# A minibinder for a four helix bundle protein from the Chryseobacterium group

Target sequence: MDQMEIFFESPLYKKAEEIDDTLKSIAKLIPERKVFFVFMNALILKASGRITSNLIRAQESNRYDRKMHCAALVRSSCLEVSGLGEEFRKRGFSDSKYFSIVDRQIEEFRILFLDWVASFDNKQFITDRWGIFNPPGISINHKQNPDDIAHLLAEDDDNSNDEGLMDKLLGNDDD

Starting binder sequence: MDPKMRKARNKFVAGMMEFHDIINATIDPKVKKKLKEIHEEALEEFEEFMEKYIEIKEKEEKQ

Co-folded model of the target and the binder:
């Protein structure tokens, strides 16, 4: 059985899809001529998309530090969705009451998210020398045998990599 | 709304999202604040432009 297929059927991933679907339904209520609300909607849908994409990125990795980094991005995106929903209310969007549904869905997501983060394998990690994404009890000076972590070090070396630092330095990030 | 106008609005919004990212990456807080102000003004002015464009097209159709 494919582990990603199991994950896509999980309550956590389904709740993220539910949030995205609710936001798309609210989007249909935005008057076409209200350009500022259309812009805000583009931002909120982009933030919603980052929730699902970072859940997938976390689940595809075996590294604790990469999973935790993705989890932090999921949290940040949920807060951004909530903040943009509040901004719709503040600016007088006539159907802004429906963002209360999104707020409830985010709280339900947060509860599931806590269990998901707690499930990350504390033994599958590369020491984070910046001290942010280490498993509990692991210091920034923790030494690891390269043979024991070779599979984690190789994780992102599939044949499609290299959008990283070099692309930013060259300024060639298309789209 | 006319599908061509909707497409143009969508392209404008996409461009404004790119500028939103540039603004968020701006370090100087006084410059960032000013850029946010003119970014919001541009969105409001485009909305007014669309309203005026529609009015003119409605008068043309009555002729």
């Amino acid at each position: 059985m494919d582990q990603m297929e199991i994950f896509f059927e999980s309550p956590l991933y389904k709740k993220a899809e539910e949030i995205d679907d609710t936001l798309k339904s609210i989007a249909k209520l935005i008057p076409e001529r209200k350009v500022f609300f259309v812009f805000m909607n583009a931002l909120i849908l982009k933030a919603s998309g980052r929730i699902t994409s970072n859940l997938i990125r976390a689940q595809e990795s075996n590294r604790y530090d990469r999973k935790m980094h993705c989890a932090a991005l999921v949290r940040s995106s949920c807060l951004e969705v909530s903040g943009l929903g509040e901004e719709f209310r503040k600016r007088g969007f006539s159907d802004s009451k429906y963002f209360s549904i999104v707020d409830r869905q985010i709280e339900e997501f947060r509860i599931l998210f806590l269990d998901w983060v707690a499930s990350f394998d504390n033994k599958q990690f590369i020491t984070d020398r910046w001290g942010i994404f280490n498993p509990p009890g692991i210091s920034i000076n923790h030494k690891q045998n390269p043979d024991d972590i070779a599979h984690l070090l190789a994780e992102d070396d599939d044949n499609s990599n290299d959008e990283g630092l070099m692309d930013k330095l060259l300024g060639n990030d298309d789209d | 709304m006319d599908p061509k106008m909707r497409k143009a609005r969508n392209k404008f919004v996409a461009g404004m999202m790119e500028f939103h990212d540039i603004i968020n990456a701006t370090i100087d807080p006084k410059v960032k604040k000013k850029l946010k102000e003119i970014h919001e003004e541009a969105l409001e002015e485009f909305e007014e432009f669309m309203e005026k464009y529609i009015e003119i097209k409605e008068k043309e159709e009555k002729q």

The site on this four helix bundle protein is a hydrophobic helical patch of Val35, Phe36, Val38, Phe39, Ala42 and Leu43. It is bordered by the target's Glu32, Arg33 and Lys34 in a loop, and by its Lys46 and Arg91. The 63-residue binder lays two helices against it. All structures and outcomes here are computed, not measured in an experiment.

## K30E

The first swap reverses the charge of Lys30, a residue of binder helix 2 with no lasting target contact. The mutant outperforms the start in silico and becomes the best design so far. Glu30 stays clear of the target too, so contacts do not explain the gain.

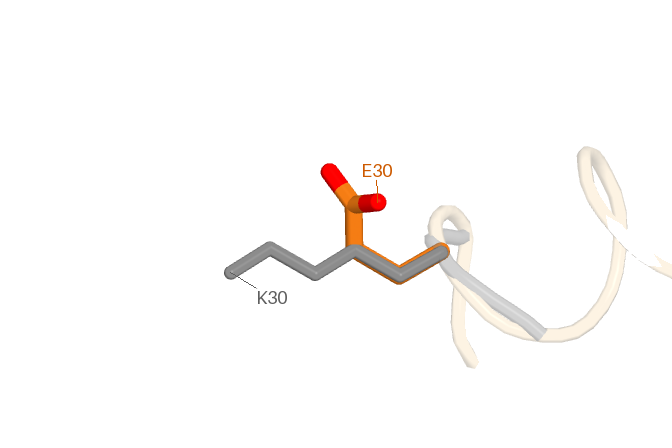
K30E with the old binder overlaid on the new pose, old side chain gray and new one orange; target residues, blue in these close-ups, are too distant to appear. Only one of the repeated predictions is pictured each time, with dashes for its possible hydrogen bonds; the text counts only contacts that most of the models share.

## E51Q

Glu51, on binder helix 2, rests against the target's Arg33. Changing it to glutamine is predicted to be harmless, though the swap is not kept. Gln51 only grazes Arg33, suggesting that this contact and its charge matter little.

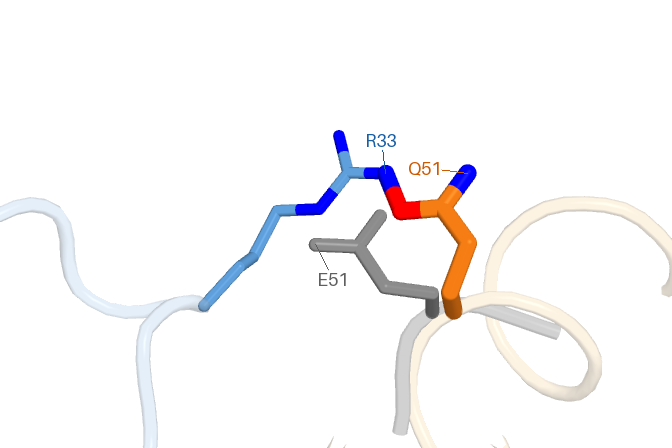
E51Q beside the target's Arg33.

## N10H

Histidine replaces Asn10 of binder helix 1, which touches Leu170 near the target's C-terminus. The swap is expected to reduce affinity sharply and is dropped. His10 keeps no stable contact, perhaps because its ring fits poorly where the smaller amide sat.

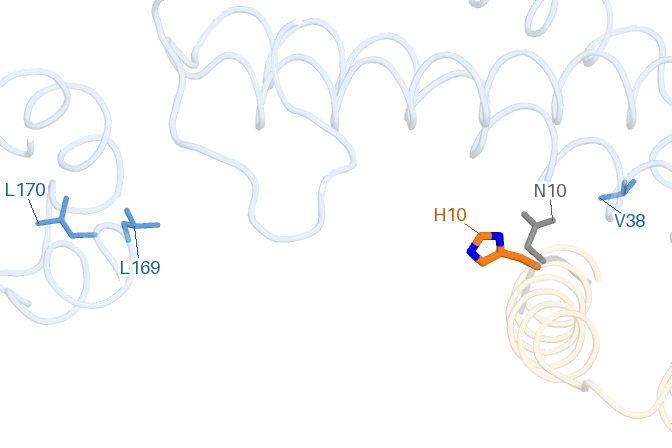
N10H with the target's Val38, Leu169 and Leu170.

## R9A

Arg9 of binder helix 1 hydrogen-bonds to the backbone of the target's Glu32 and lies against Val38. Trimming it to alanine is predicted to destabilize the complex greatly, so arginine stays. Ala9 reaches neither partner, and a new salt bridge from binder Glu51 to target Lys34 does not compensate. Arginine probably suits this spot by combining a long stem for packing with a hydrogen-bonding tip.

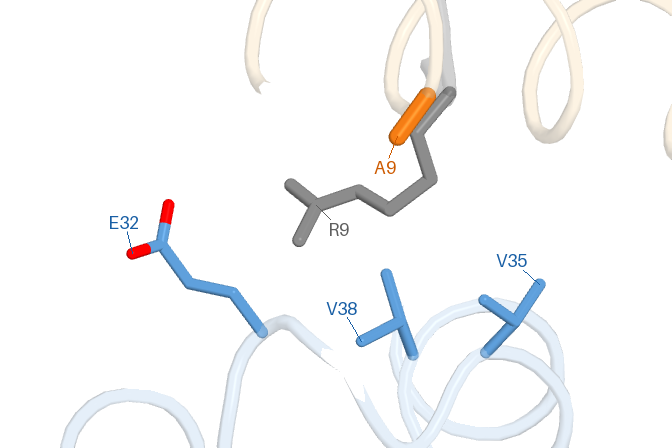
R9A with the target's Glu32, Val35 and Val38.

## V13F

Val13, on binder helix 1, sits against the target's Phe39 and here becomes phenylalanine. The mutant is far inferior by the score and is set aside. Phe13 touches more of the target, adding Val35 and Val38, but binder Arg9 loses its hydrogen bond to Glu32. The ring likely crowds the interface and displaces its neighbours.

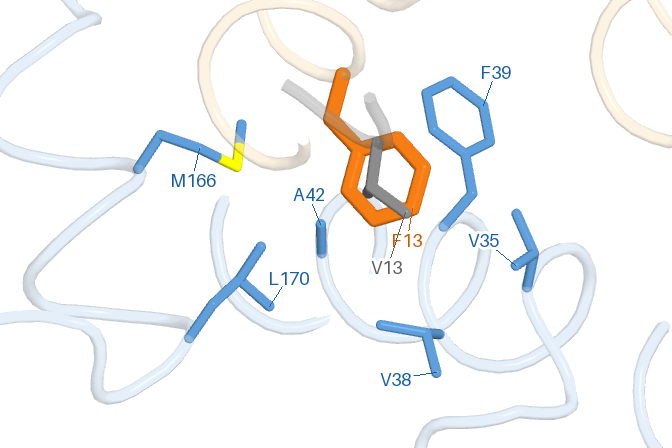
V13F among the target's Val35, Val38, Phe39 and Ala42.

## K7F

Lys7 of binder helix 1 just brushes the target's terminal Asp175. Phenylalanine here is predicted to be harmful and is not adopted. Phe7 finds no partner, and the salt bridge between binder Glu47 and target Lys34 disappears. Leaving a hydrophobic ring exposed may be the cost.

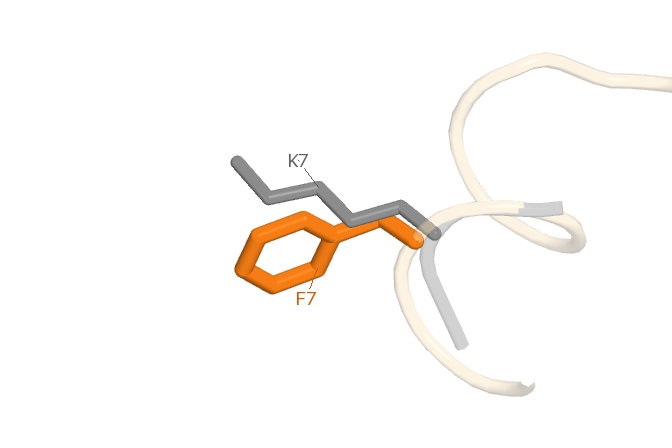
K7F with the old binder overlaid on the new pose and no target residue near enough to draw.

## M16R

This swap puts arginine in place of Met16, which leans on the target's Phe39 from binder helix 1. The mutant underperforms in silico, and methionine remains. Arg16 still reaches Phe39, but its charge probably sits badly in such hydrophobic surroundings.

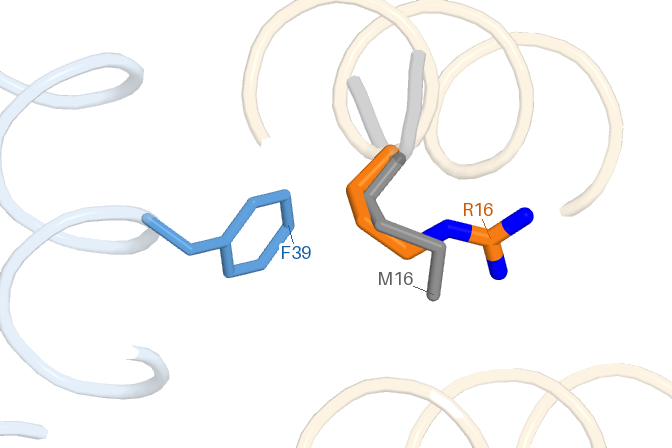
M16R at the target's Phe39, with the old binder overlaid on the new pose.

## R6K

Arg6 of binder helix 1 forms a salt bridge with the target's Glu32. Lysine leaves predicted affinity about unchanged and is not carried forward. Lys6 hardly reaches Glu32, so the bridge appears dispensable, at least while the positive charge remains.

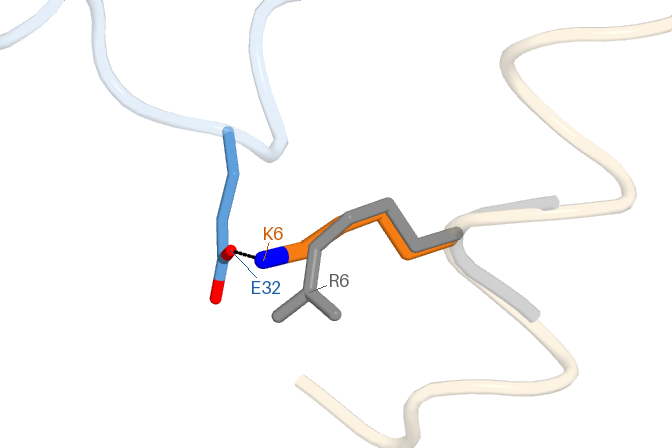
R6K beside the target's Glu32.

## M1D, M16F and E51Y

Three binder residues change together. Met1, in the N-terminal loop, touches the target's Glu32 and Arg33 and makes a backbone hydrogen bond to Glu32. Met16 meets Phe39, and Glu51 meets Arg33. The combination is predicted to be very harmful and is discarded.

Asp1 only skims the like-charged Glu32, Phe16 stays on Phe39, and Tyr51 keeps Arg33 while hydrogen-bonding to Lys34. Elsewhere, binder Phe12 leaves Val35 and Glu47 loses its bridge to Lys34. The packing may have shifted, but no single swap can be blamed.

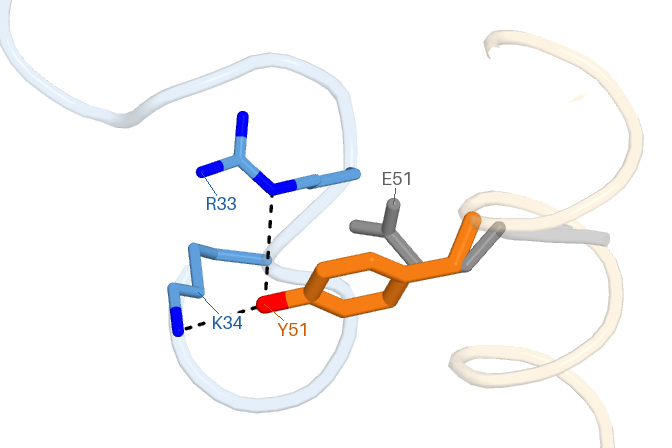
E51Y with the target's Arg33 and Lys34.

## L43I

The binder's Leu43, on helix 2, lies against the target's Phe36 and Phe39. Its isomer isoleucine is expected to enhance affinity, and this mutant becomes the best design so far. Ile43 retains both rings and adds the target's Val35, which binder Met50 now touches as well. Branching closer to the backbone seems to fit this hydrophobic surface more snugly.

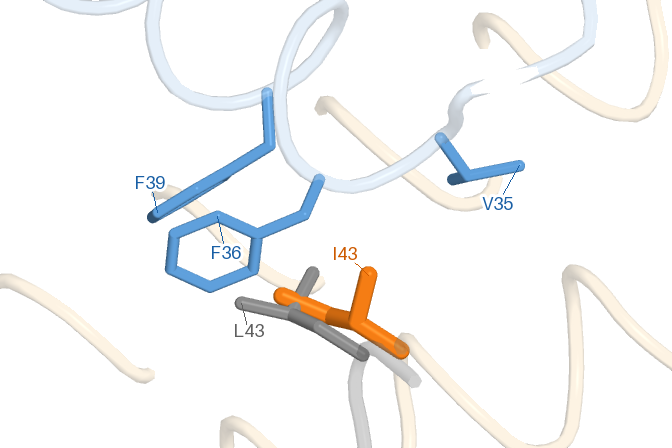
L43I against the target's Val35, Phe36 and Phe39.

## H20T

His20, on binder helix 1, covers the target's Phe39 and Leu43. With threonine there, the mutant is inferior by the score and is not kept. Thr20 scarcely touches either residue, probably being too short to replace the ring.

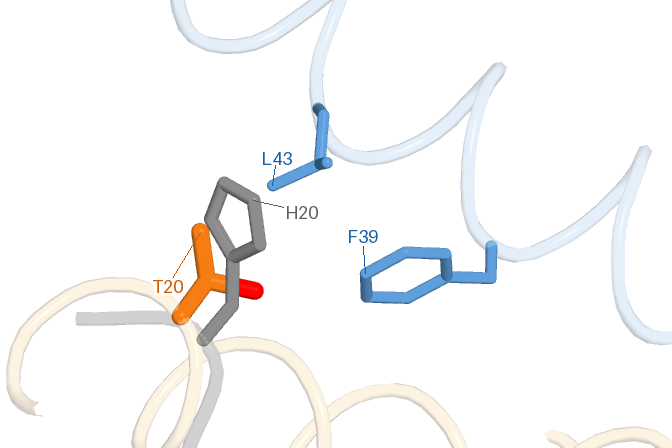
H20T with the target's Phe39 and Leu43.

## F12L

Leucine replaces Phe12 of binder helix 1, which presses on the target's Val35. The swap is predicted to destabilize the complex, so phenylalanine stays. Leu12 only grazes Val35, while binder Glu47 trades its bridge to Lys34 for a hydrogen bond to the backbone of Phe36. The larger ring is likely needed to span the gap.

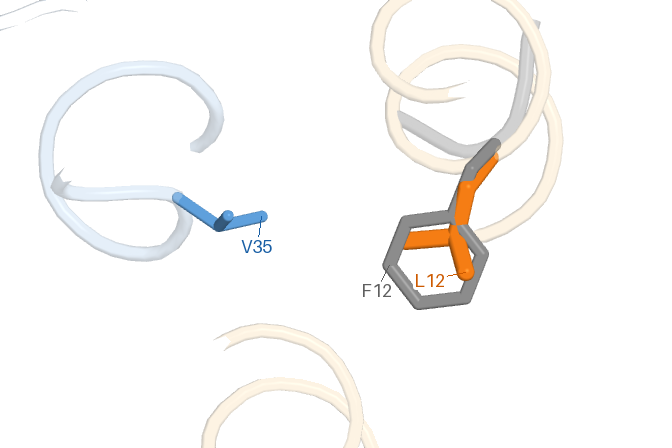
F12L beside the target's Val35.

## P3D, H39Q and K62A

The binder's His39, on helix 2, contacts the target's Phe39, whereas Pro3 on helix 1 and Lys62 on helix 2 have no lasting contacts. Swapping all three is predicted to be helpful, giving a new best design so far.

Gln39 still meets the target's Phe39, and Asp3 and Ala62 remain off the interface. Binder Met1 loses its hydrogen bond to Glu32 and its contact with Arg33, so these seem inessential. The contacts do not explain the gain, and no one swap can take the credit.

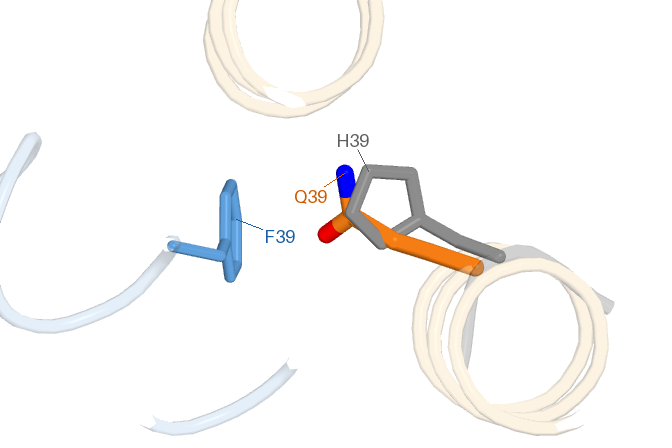
H39Q against the target's Phe39.

## E48D

Glu48 of binder helix 2 makes no regular contact with the target. Shortening it to aspartate is neutral in silico, and the swap is left behind. Asp48 is equally uninvolved and keeps the same charge, which probably accounts for the tie.

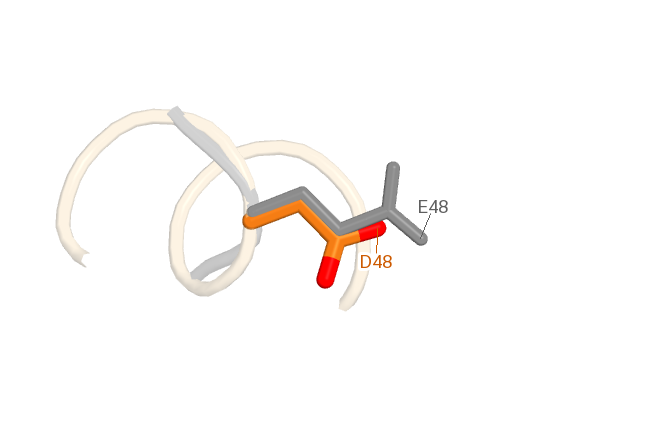
E48D with the old binder overlaid on the new pose and no target residue close enough to show.

## E47Q

In the best design so far, Glu47 of binder helix 2 touches the target's Lys34 and Val35 and hydrogen-bonds to the Val35 backbone. Glutamine is about equal by the score and is not adopted. Gln47 lets go of Lys34 but preserves the packing and hydrogen bond at Val35, suggesting that the charge is optional.

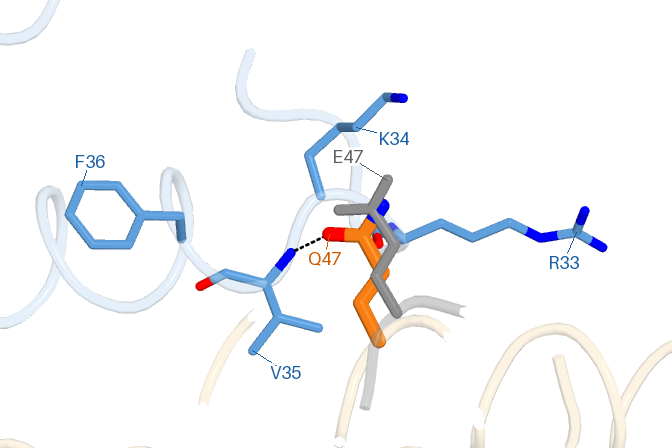
E47Q with the target's Arg33, Lys34, Val35 and Phe36.

## M16L, D21G and I43Q

On binder helix 1, Met16 contacts the target's Phe39 and Asp21 now just brushes Lys46. On helix 2, Ile43 meets Val35, Phe36 and Phe39. Together, the swaps are expected to reduce affinity greatly, and none is kept.

Leu16 holds on to Phe39, while Gly21 touches nothing. Gln43 packs against Phe36 and hydrogen-bonds to its backbone, but gives up Val35 and Phe39. Both the lost hydrophobic packing and a helix-weakening glycine could contribute, though their effects cannot be separated.

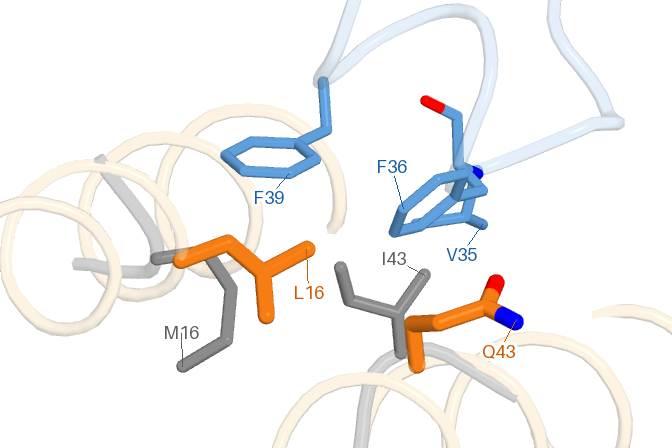
I43Q and M16L with the target's Val35, Phe36 and Phe39.

## E40D, I43R and I54L

All three swaps fall on binder helix 2. Glu40 lies on the target's Phe36 and forms a salt bridge with Arg91, Ile43 meets Val35, Phe36 and Phe39, and Ile54 touches Arg33. The mutant underperforms badly in silico and is dropped.

The shorter Asp40 loses the bridge and hardly reaches Phe36. Arg43 and binder Gln39 both lose the target's Phe39, while Leu54 stays on Arg33. The broken bridge and a charge in the hydrophobic patch are plausible causes, but neither is tested alone.

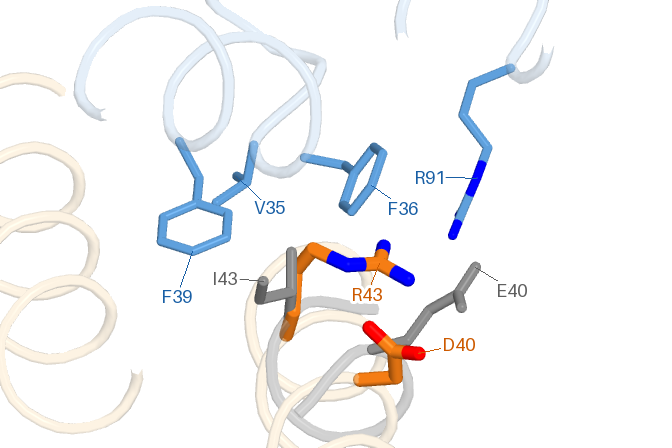
I43R and E40D with the target's Val35, Phe36, Phe39 and Arg91.

## Q39N

The binder's Gln39, resting on the target's Phe39, is shortened to asparagine. The swap is predicted to be harmless but brings no gain, so glutamine stays. Asn39 only skims the target's Phe36 and Phe39, implying that close packing is not critical here.

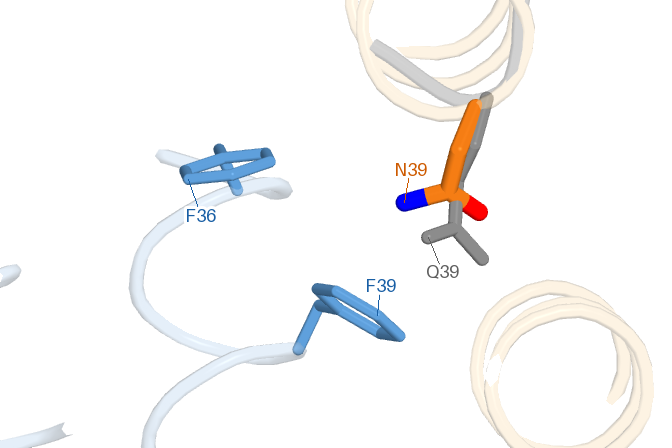
Q39N near the target's Phe36 and Phe39.

## The final design

Final binder sequence: MDDKMRKARNKFVAGMMEFHDIINATIDPEVKKKLKEIQEEAIEEFEEFMEKYIEIKEKEEAQ

The best design overall carries P3D, K30E, H39Q, L43I and K62A. It is far superior to the start by the score, and its interface is predicted with confidence.

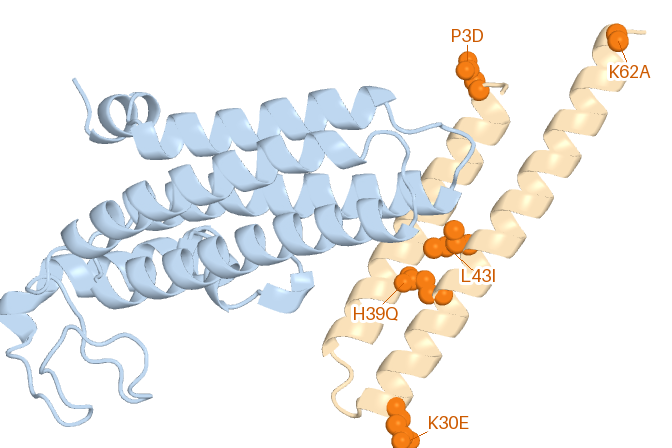
The whole final complex, with the target pale blue, the binder pale orange and side chains that differ from the start as orange spheres.

## What this target wants from a binder

The predictions favor closely fitted coverage of the target's Val35, Phe36 and Phe39. On the binder, that means isoleucine at 43, a large ring such as Phe12, a compact Val13, an uncharged Met16 and the reach of His20. Binder Met17, Phe46 and Met50 add hydrophobic packing but are never varied.

At the rim, the predictions favor binder Arg9 for its hydrogen bond to the target's Glu32 backbone, and Asn10 over histidine. Binder Glu40 looks worth keeping for its bridge to Arg91, although it changes only alongside other swaps. Binder positions 6, 39, 47, 48 and 51 tolerate similar polar residues, and glutamate is preferred to lysine at 30, away from the interface.

The modelled results argue against extra bulk at binder position 13, smaller side chains at 9, 12 and 20, arginine at 16 and an exposed aromatic ring at 7. With less certainty, they also argue against a polar or charged residue at 43.